Nanobody mutations against a PIN domain-containing protein

The target is a PIN domain-containing protein: MSLILIDTNVFLELLLGRKRAEECERLLDLVSKGEIEAVVTHFSVHALEAILKDSEALILLLRNIQYSSGLYVYSTDLTEEEAIAIVSQKMGRDFDDSLQYYVAKKLGAECIVSFDKHFDGLDIPRVEPKHILERTRKR

The starting nanobody, numbered sequentially along the chain like the target: EVQLVESGGGLVQPGRSLTLSCAASGFTLGGNKMGWYRQAPGKQRELVAAIFGSITNYADSVKGRFTISRDNAKNSIYLQMNSLRPEDTALYYCAAKGLFSSTKYWGQGTQVTVSS

In silico complex, binder last:
């Protein structure tokens, strides 16, 4: 199974019970069991903390991230973030999106799983959780 | 053994209120996402309300009328149902799951009937 990068909004869709929560739940279930290998950036984890603003929800989230066999957390360092900022400026792209793309490229992720169409047109495809689920089902 | 036991269902008139309770045993509520589901005759089971930590979400059909809450000391969740309507008539189930899990543990259900 090739590595995927999971963007912040996939977790948010599940956590906030939005319309596409069910496909996000199914994807994260497979990741938690180690059937799919995925990376989430520490940047995304911090963004989730800032949005939730609830200690009990955060403890539950962090526990589930830590105990998911297929989920890896990648933390960028300052040297990497300087490089990301330069690329962001040069390409006219949001720093947050540029960080996710950088990590996906660095780790050799086959795709970025995100509902954010700003990732369209990159040399790494953007897919939605349902597309991953369809591919896994065929296996 | 994980068990979820619902109570508080009954027959009520439209416009009245009812409180459902769900007591959990064999696990601690704070480690799970909890929810209320309902199934009307001939319909699929649908989410009514969910809670993890203090974060709640509701089906559109019940927003502003129903409130989910949690009491960690009693290892229980509740559903306060106000302004009940005939279309709220259903078998109400308590459910528990891990945050990222698609597998749910179900209670046996408690009947709510809203009729004149």
């Amino acid at each position: 199974m090739s590595l995927i990068l999971i963007d912040t909004n996939v977790f948010l869709e599940l956590l906030l019970g939005r319309k596409r929560a069910e496909e996000c739940e199914r994807l994260l279930d497979l990741v938690s069991k180690g059937e799919i290998e995925a990376v989430v950036t520490h940047f995304s984890v911090h963004a989730l903390e800032a949005i939730l603003k609830d200690s009990e929800a955060l403890i539950l989230l962090l526990r589930n991230i830590q105990y998911s066999s297929g989920l890896y957390v990648y933390s960028t360092d300052l040297t990497e973030e300087e490089a990301i900022a330069i690329v962001s400026q040069k390409m006219g792209r949001d720093f947050d999106d540029s960080l996710q793309y950088y990590v996906a490229k660095k780790l050799g992720a086959e795709c970025i799983v995100s509902f954010d169409k700003h990732f369209d047109g990159l040399d790494i495809p953007r897919v939605e959780p349902k597309h991953i689920l369809e591919r896994t089902r065929k296996r | 053994e994980v068990q979820l036991v619902e109570s508080g269902g009954g027959l009520v008139q439209p416009g009245r209120s009812l409180t459902l309770s769900c007591a959990a045993s064999g696990f601690t509520l704070g480690g799970n996402k909890m929810g209320w589901y309902r199934q009307a005759p001939g319909k699929q089971r649908e989410l009514v309300a969910a809670i993890f930590g203090s974060i709640t979400n509701y089906a559109d059909s019940v927003k502003g009328r129903f409130t989910i809450s949690r009491d960690n000391a009693k290892n229980s969740i509740y559903l306060q149902m106000n302004s009940l309507r005939p279309e709220d008539t259903a078998l109400y189930y308590c459910a528990a799951k891990g945050l990222f899990s698609s597998t749910k543990y179900w209670g046996q259900g408690t009947q709510v009937t809203v009729s004149s």

All structures and outcomes here are computed predictions, and none has been measured.

Candidate 1 combines L99Y and S102K in the binder's CDR3. L99 rests against target L15, L60 and L61, while S102 touches target E25 and hydrogen-bonds to D29. Binding-wise, the variant is predicted to be severely impaired, and the starting design remains the incumbent. No reliable pose emerges. Tyrosine may be too large and polar for the leucine patch, but either mutation could be responsible.

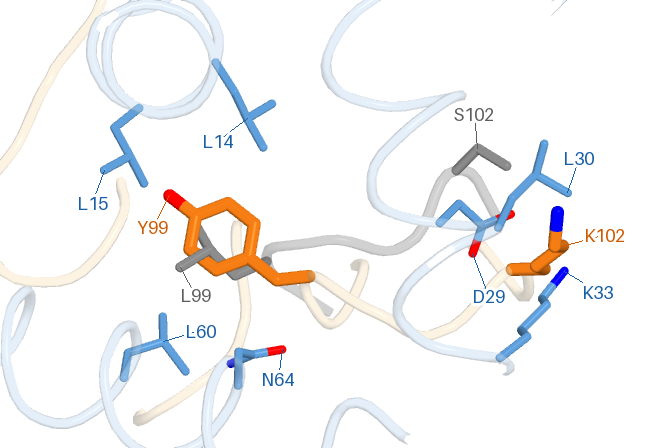
L99Y and S102K overlaid on the incumbent's pose near target L15, D29 and L60, with old side chains gray, new ones orange and target residues blue. These views use one predicted model apiece and draw its polar contacts as dashes; the discussion ignores those that don't recur across predictions.

Candidate 2 carries F100N and S102M. Binder F100 sits among target F11, L14, L28, L61, N64 and I65, and its backbone hydrogen-bonds to that of D29. The pair renders the binder far less potent in predicted binding and is dropped. The variant cannot be placed with confidence. A small polar amide probably cannot replace a ring in such hydrophobic surroundings, though S102M may contribute.

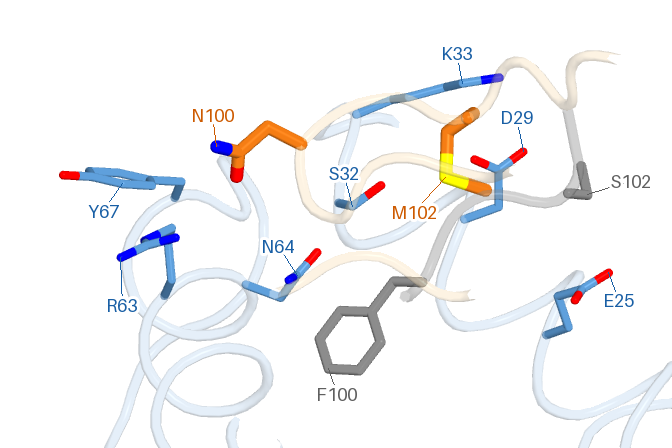
F100N and S102M overlaid on the incumbent's pose near target E25, D29 and N64.

Candidate 3 is I55L in CDR2, where isoleucine touches target A57. The modelled complex is likely looser than with the incumbent, so I55 stays. Leucine keeps A57 and reaches target D54, and binder L99 picks up target N64. These added contacts do not explain the decline.

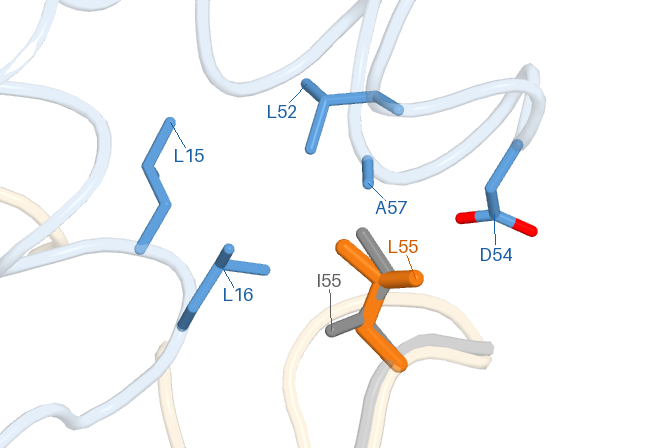
I55L with target L52, D54 and A57.

Candidate 4 is S54G, also in CDR2. The serine hydrogen-bonds to target D54 through both backbone and side chain. Binding-wise, the S54G variant is predicted to be improved, and it becomes the incumbent. Only the backbone bond remains. Perhaps the hydroxyl's bond does not repay the cost of pulling those polar groups away from water.

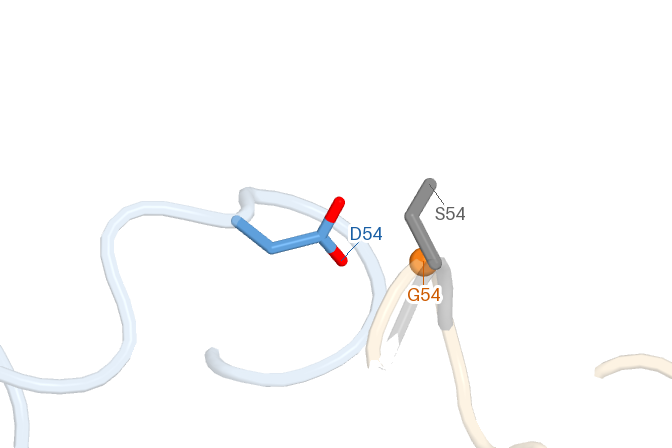
Binder S54G beside target D54.

Candidate 5 tries I55L on the G54 background, where isoleucine lies against target L52 and D54. The mutation is computed to make the binder less potent at binding and is discarded. Leucine touches target D54 and A57 but leaves L52. Binder L99 trades target L60 for L14, and binder S102 loses target E25. A decline on both backgrounds suggests that isoleucine's beta-branched shape suits this position.

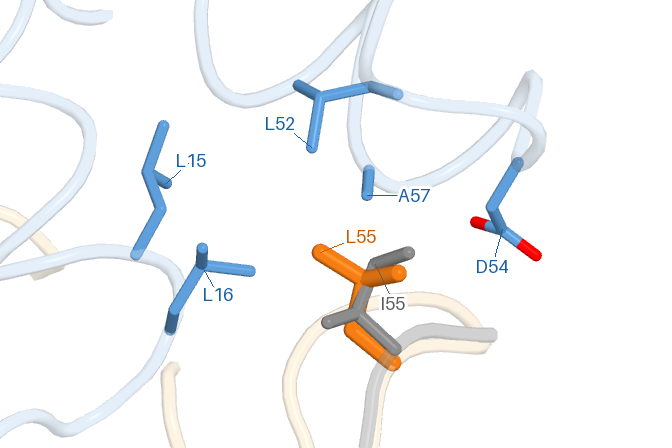
I55L near target L16, L52, D54 and A57.

Candidate 6 pairs N32Y in CDR1 with T103D in CDR3. N32 only grazes target L60, and T103 has no lasting contact. The predicted complex is likely tighter than with the incumbent, and both mutations carry forward. Y32 still just brushes L60, whereas D103 forms a salt bridge with target K33 despite the nearby negative charge of target D29. Binder I55 regains target A57, and binder S102 leaves target E25 and bonds to D29 through its backbone instead of its hydroxyl. The salt bridge is a plausible cause, but neither mutation is tested alone.

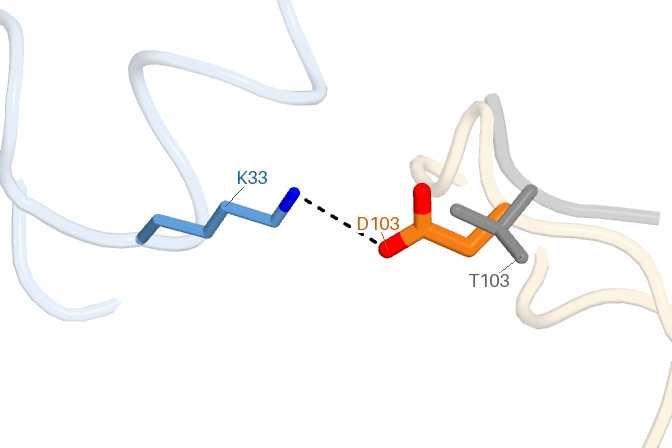
T103D with target K33.

Candidate 7 carries Y32L and L99Q. Y32 skims target L60, and L99 lies against target L15, L61 and N64. Binding-wise, the variant is computed to be heavily impaired, so the incumbent stands. No trustworthy pose results. A polar glutamine among the target's leucines is the likelier problem, although Y32L cannot be excluded.

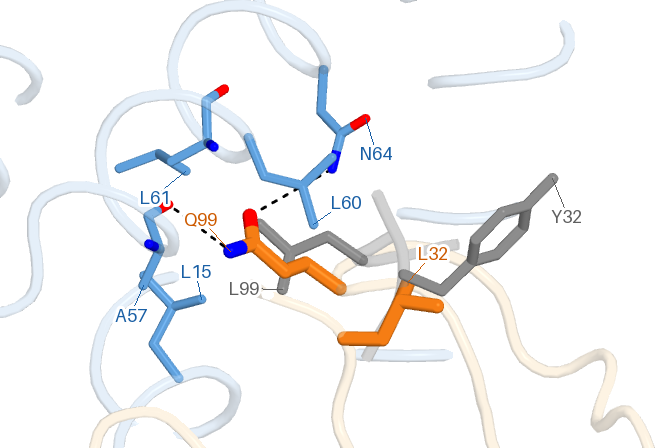
L99Q and Y32L with target L15, L60, L61 and N64.

Candidate 8 combines G31D in CDR1 with K97S in CDR3. G31 has only glancing contact with target L60, while K97 leans on target E25 and forms a salt bridge with it. The pair renders the binder more potent in predicted binding, and this becomes the incumbent. D31 forms a salt bridge with target R63. S97 holds no steady contact, but binder K33 now pairs with target E25. The gain may come from adding a charge pair while E25 keeps a partner, though the mutations' separate effects are unknown.

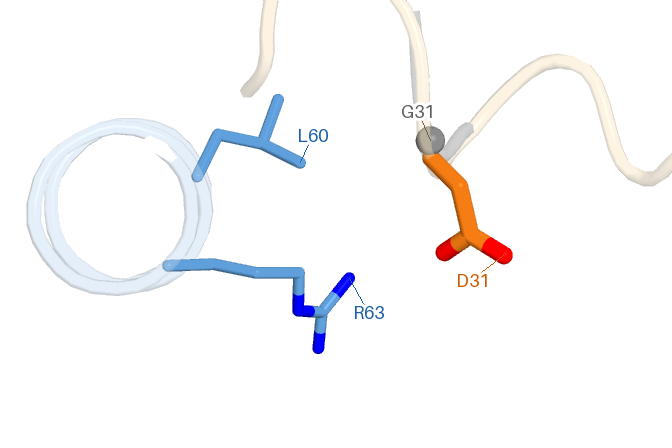
G31D with target L60 and R63.

Candidate 9 is N57F in CDR2. The asparagine hydrogen-bonds to the backbone of target L15 and touches L16 and G17. The modelled complex is likely no different in strength from the incumbent's, and N57 is retained. Phenylalanine covers the same residues without the hydrogen bond, while binder S102 recovers target E25 and its side-chain bond to D29. Nonpolar contact may roughly offset the lost bond.

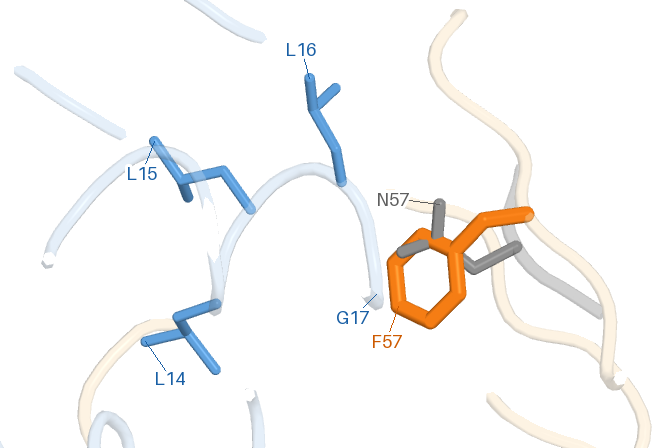
N57F with target L15, L16 and G17.

Candidate 10 is G98L in CDR3, where glycine scarcely reaches target N64. Binding-wise, the variant is predicted to be essentially unchanged, and it is not kept. Leucine also only grazes N64, although binder F100 gains a backbone hydrogen bond to target S32. The extra side chain seems to find little target surface to bury.

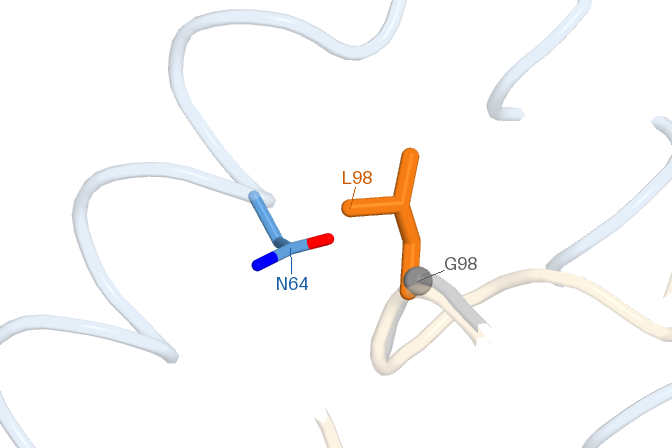
G98L beside target N64.

Candidate 11 is G54K, at the glycine whose backbone bonds to target D54. It leaves the binder neither more nor less potent in predicted binding, so G54 stays. Lysine preserves the backbone bond and lies against D54 without forming a salt bridge. A long side chain evidently fits, which suggests that the earlier gain owes more to removing serine than to glycine's size or flexibility.

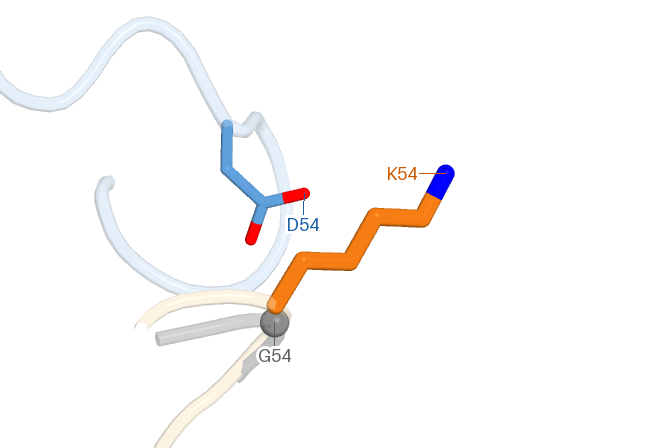
Binder G54K beside target D54.

Candidate 12 carries G54S and N57R. G54 bonds to target D54 through its backbone, and N57 bonds to the backbone of target L15 while touching L16 and G17. The computed complex is likely looser than with the incumbent, and both mutations are dropped. Serine restores its side-chain bond to D54, while arginine keeps only G17. Binder S102 regains target E25 and its hydroxyl bond to D29. Both mutations may cost something, since one reverses a favorable change and the other gives up the fit against L15 and L16.

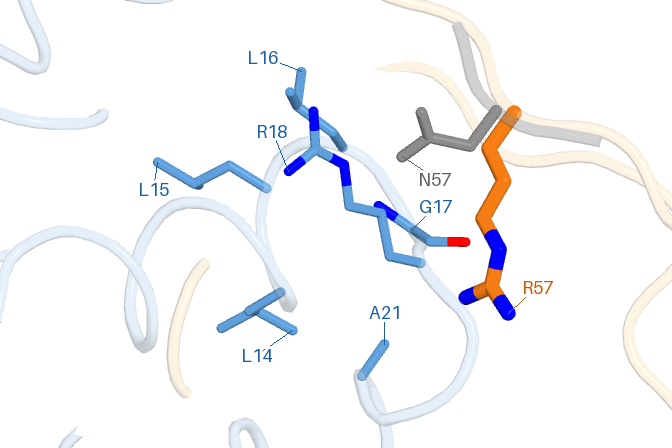
N57R with target L15, L16, G17 and R18.

Candidate 13 is F52G in CDR2, where the ring lies on target L15 and A57. Binding-wise, the variant is predicted to be greatly impaired, and F52 stays. Glycine barely reaches target A57 and L60, and binder N57 loses its bond to the target L15 backbone. The ring probably both buries hydrophobic surface and helps position its CDR2 neighbors.

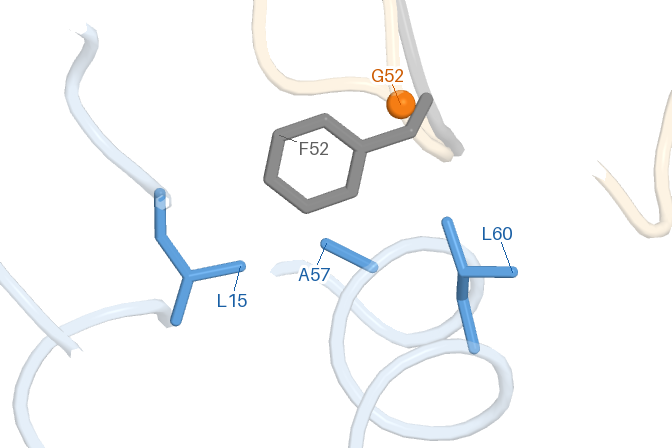
F52G with target L15, A57 and L60.

Candidate 14 is G98T, at the glycine that skirts target N64. The mutation makes the binder neither more nor less potent in computed binding and is set aside. Threonine likewise hardly touches N64. Binder S102 gains target E25 and a side-chain bond to D29, while binder K33 loses its bridge to target E25 and binder L99 loses target L15. These shifts may cancel, and position 98 again appears tolerant.

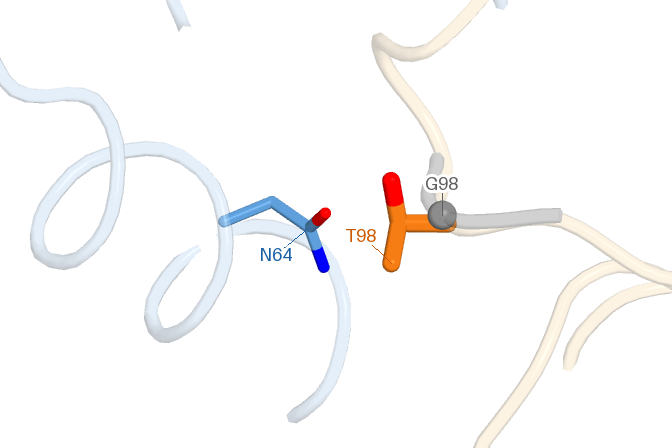
G98T beside target N64.

Candidate 15 combines L99F and K104R in CDR3. L99 contacts target L15, L60, L61 and N64, with a backbone hydrogen bond to N64, and K104 forms a salt bridge with target E25. The predicted complex is likely looser than with the incumbent, which stands. Phenylalanine gains target L14 but loses L60 and the backbone bond. Arginine keeps the bridge, and binder S102 adds a hydrogen bond to target D29. A poorer fit of the ring is the more plausible cause, though it is not isolated.

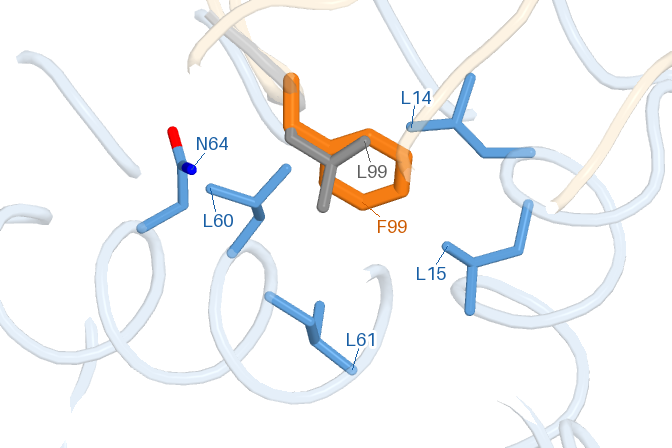
L99F with target L14, L15, L60, L61 and N64.

The best design carries G31D, N32Y, S54G, K97S and T103D. Its interface is modelled with confidence, and it is predicted to bind far better than the start.

Its sequence is: EVQLVESGGGLVQPGRSLTLSCAASGFTLGDYKMGWYRQAPGKQRELVAAIFGGITNYADSVKGRFTISRDNAKNSIYLQMNSLRPEDTALYYCAASGLFSSDKYWGQGTQVTVSS

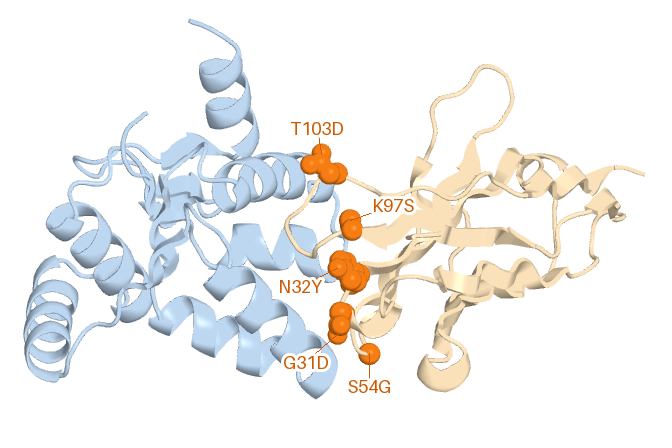
The whole final complex, with the target pale blue, the binder pale orange and side chains that differ from the start as orange spheres.

The predictions favor a hydrophobic core against the target's helices: an aromatic F52 on target L15 and A57, L99 on target L15, L60 and L61, and F100 among target F11, L28, L61 and I65. Beside it, they favor isoleucine over leucine at binder position 55, and glycine or lysine at 54 with a backbone bond to target D54. Binder position 57 accepts asparagine or phenylalanine, both of which stay against target L15 to G17, and position 98 gains nothing from leucine or threonine.

Around that core, the favored design matches charges: binder D31 with target R63, binder D103 with target K33, binder K33 and K104 with target E25, and framework R70 with target E56. The individual worth of these bridges is untested.

The predictions argue against removing the ring at binder position 52 or restoring serine at 54. Less certainly, because each comes with a second mutation, they disfavor polar or aromatic replacements at 99, asparagine at 100 and arginine at 57. An added contact or hydrogen bond alone is no assurance of tighter predicted binding.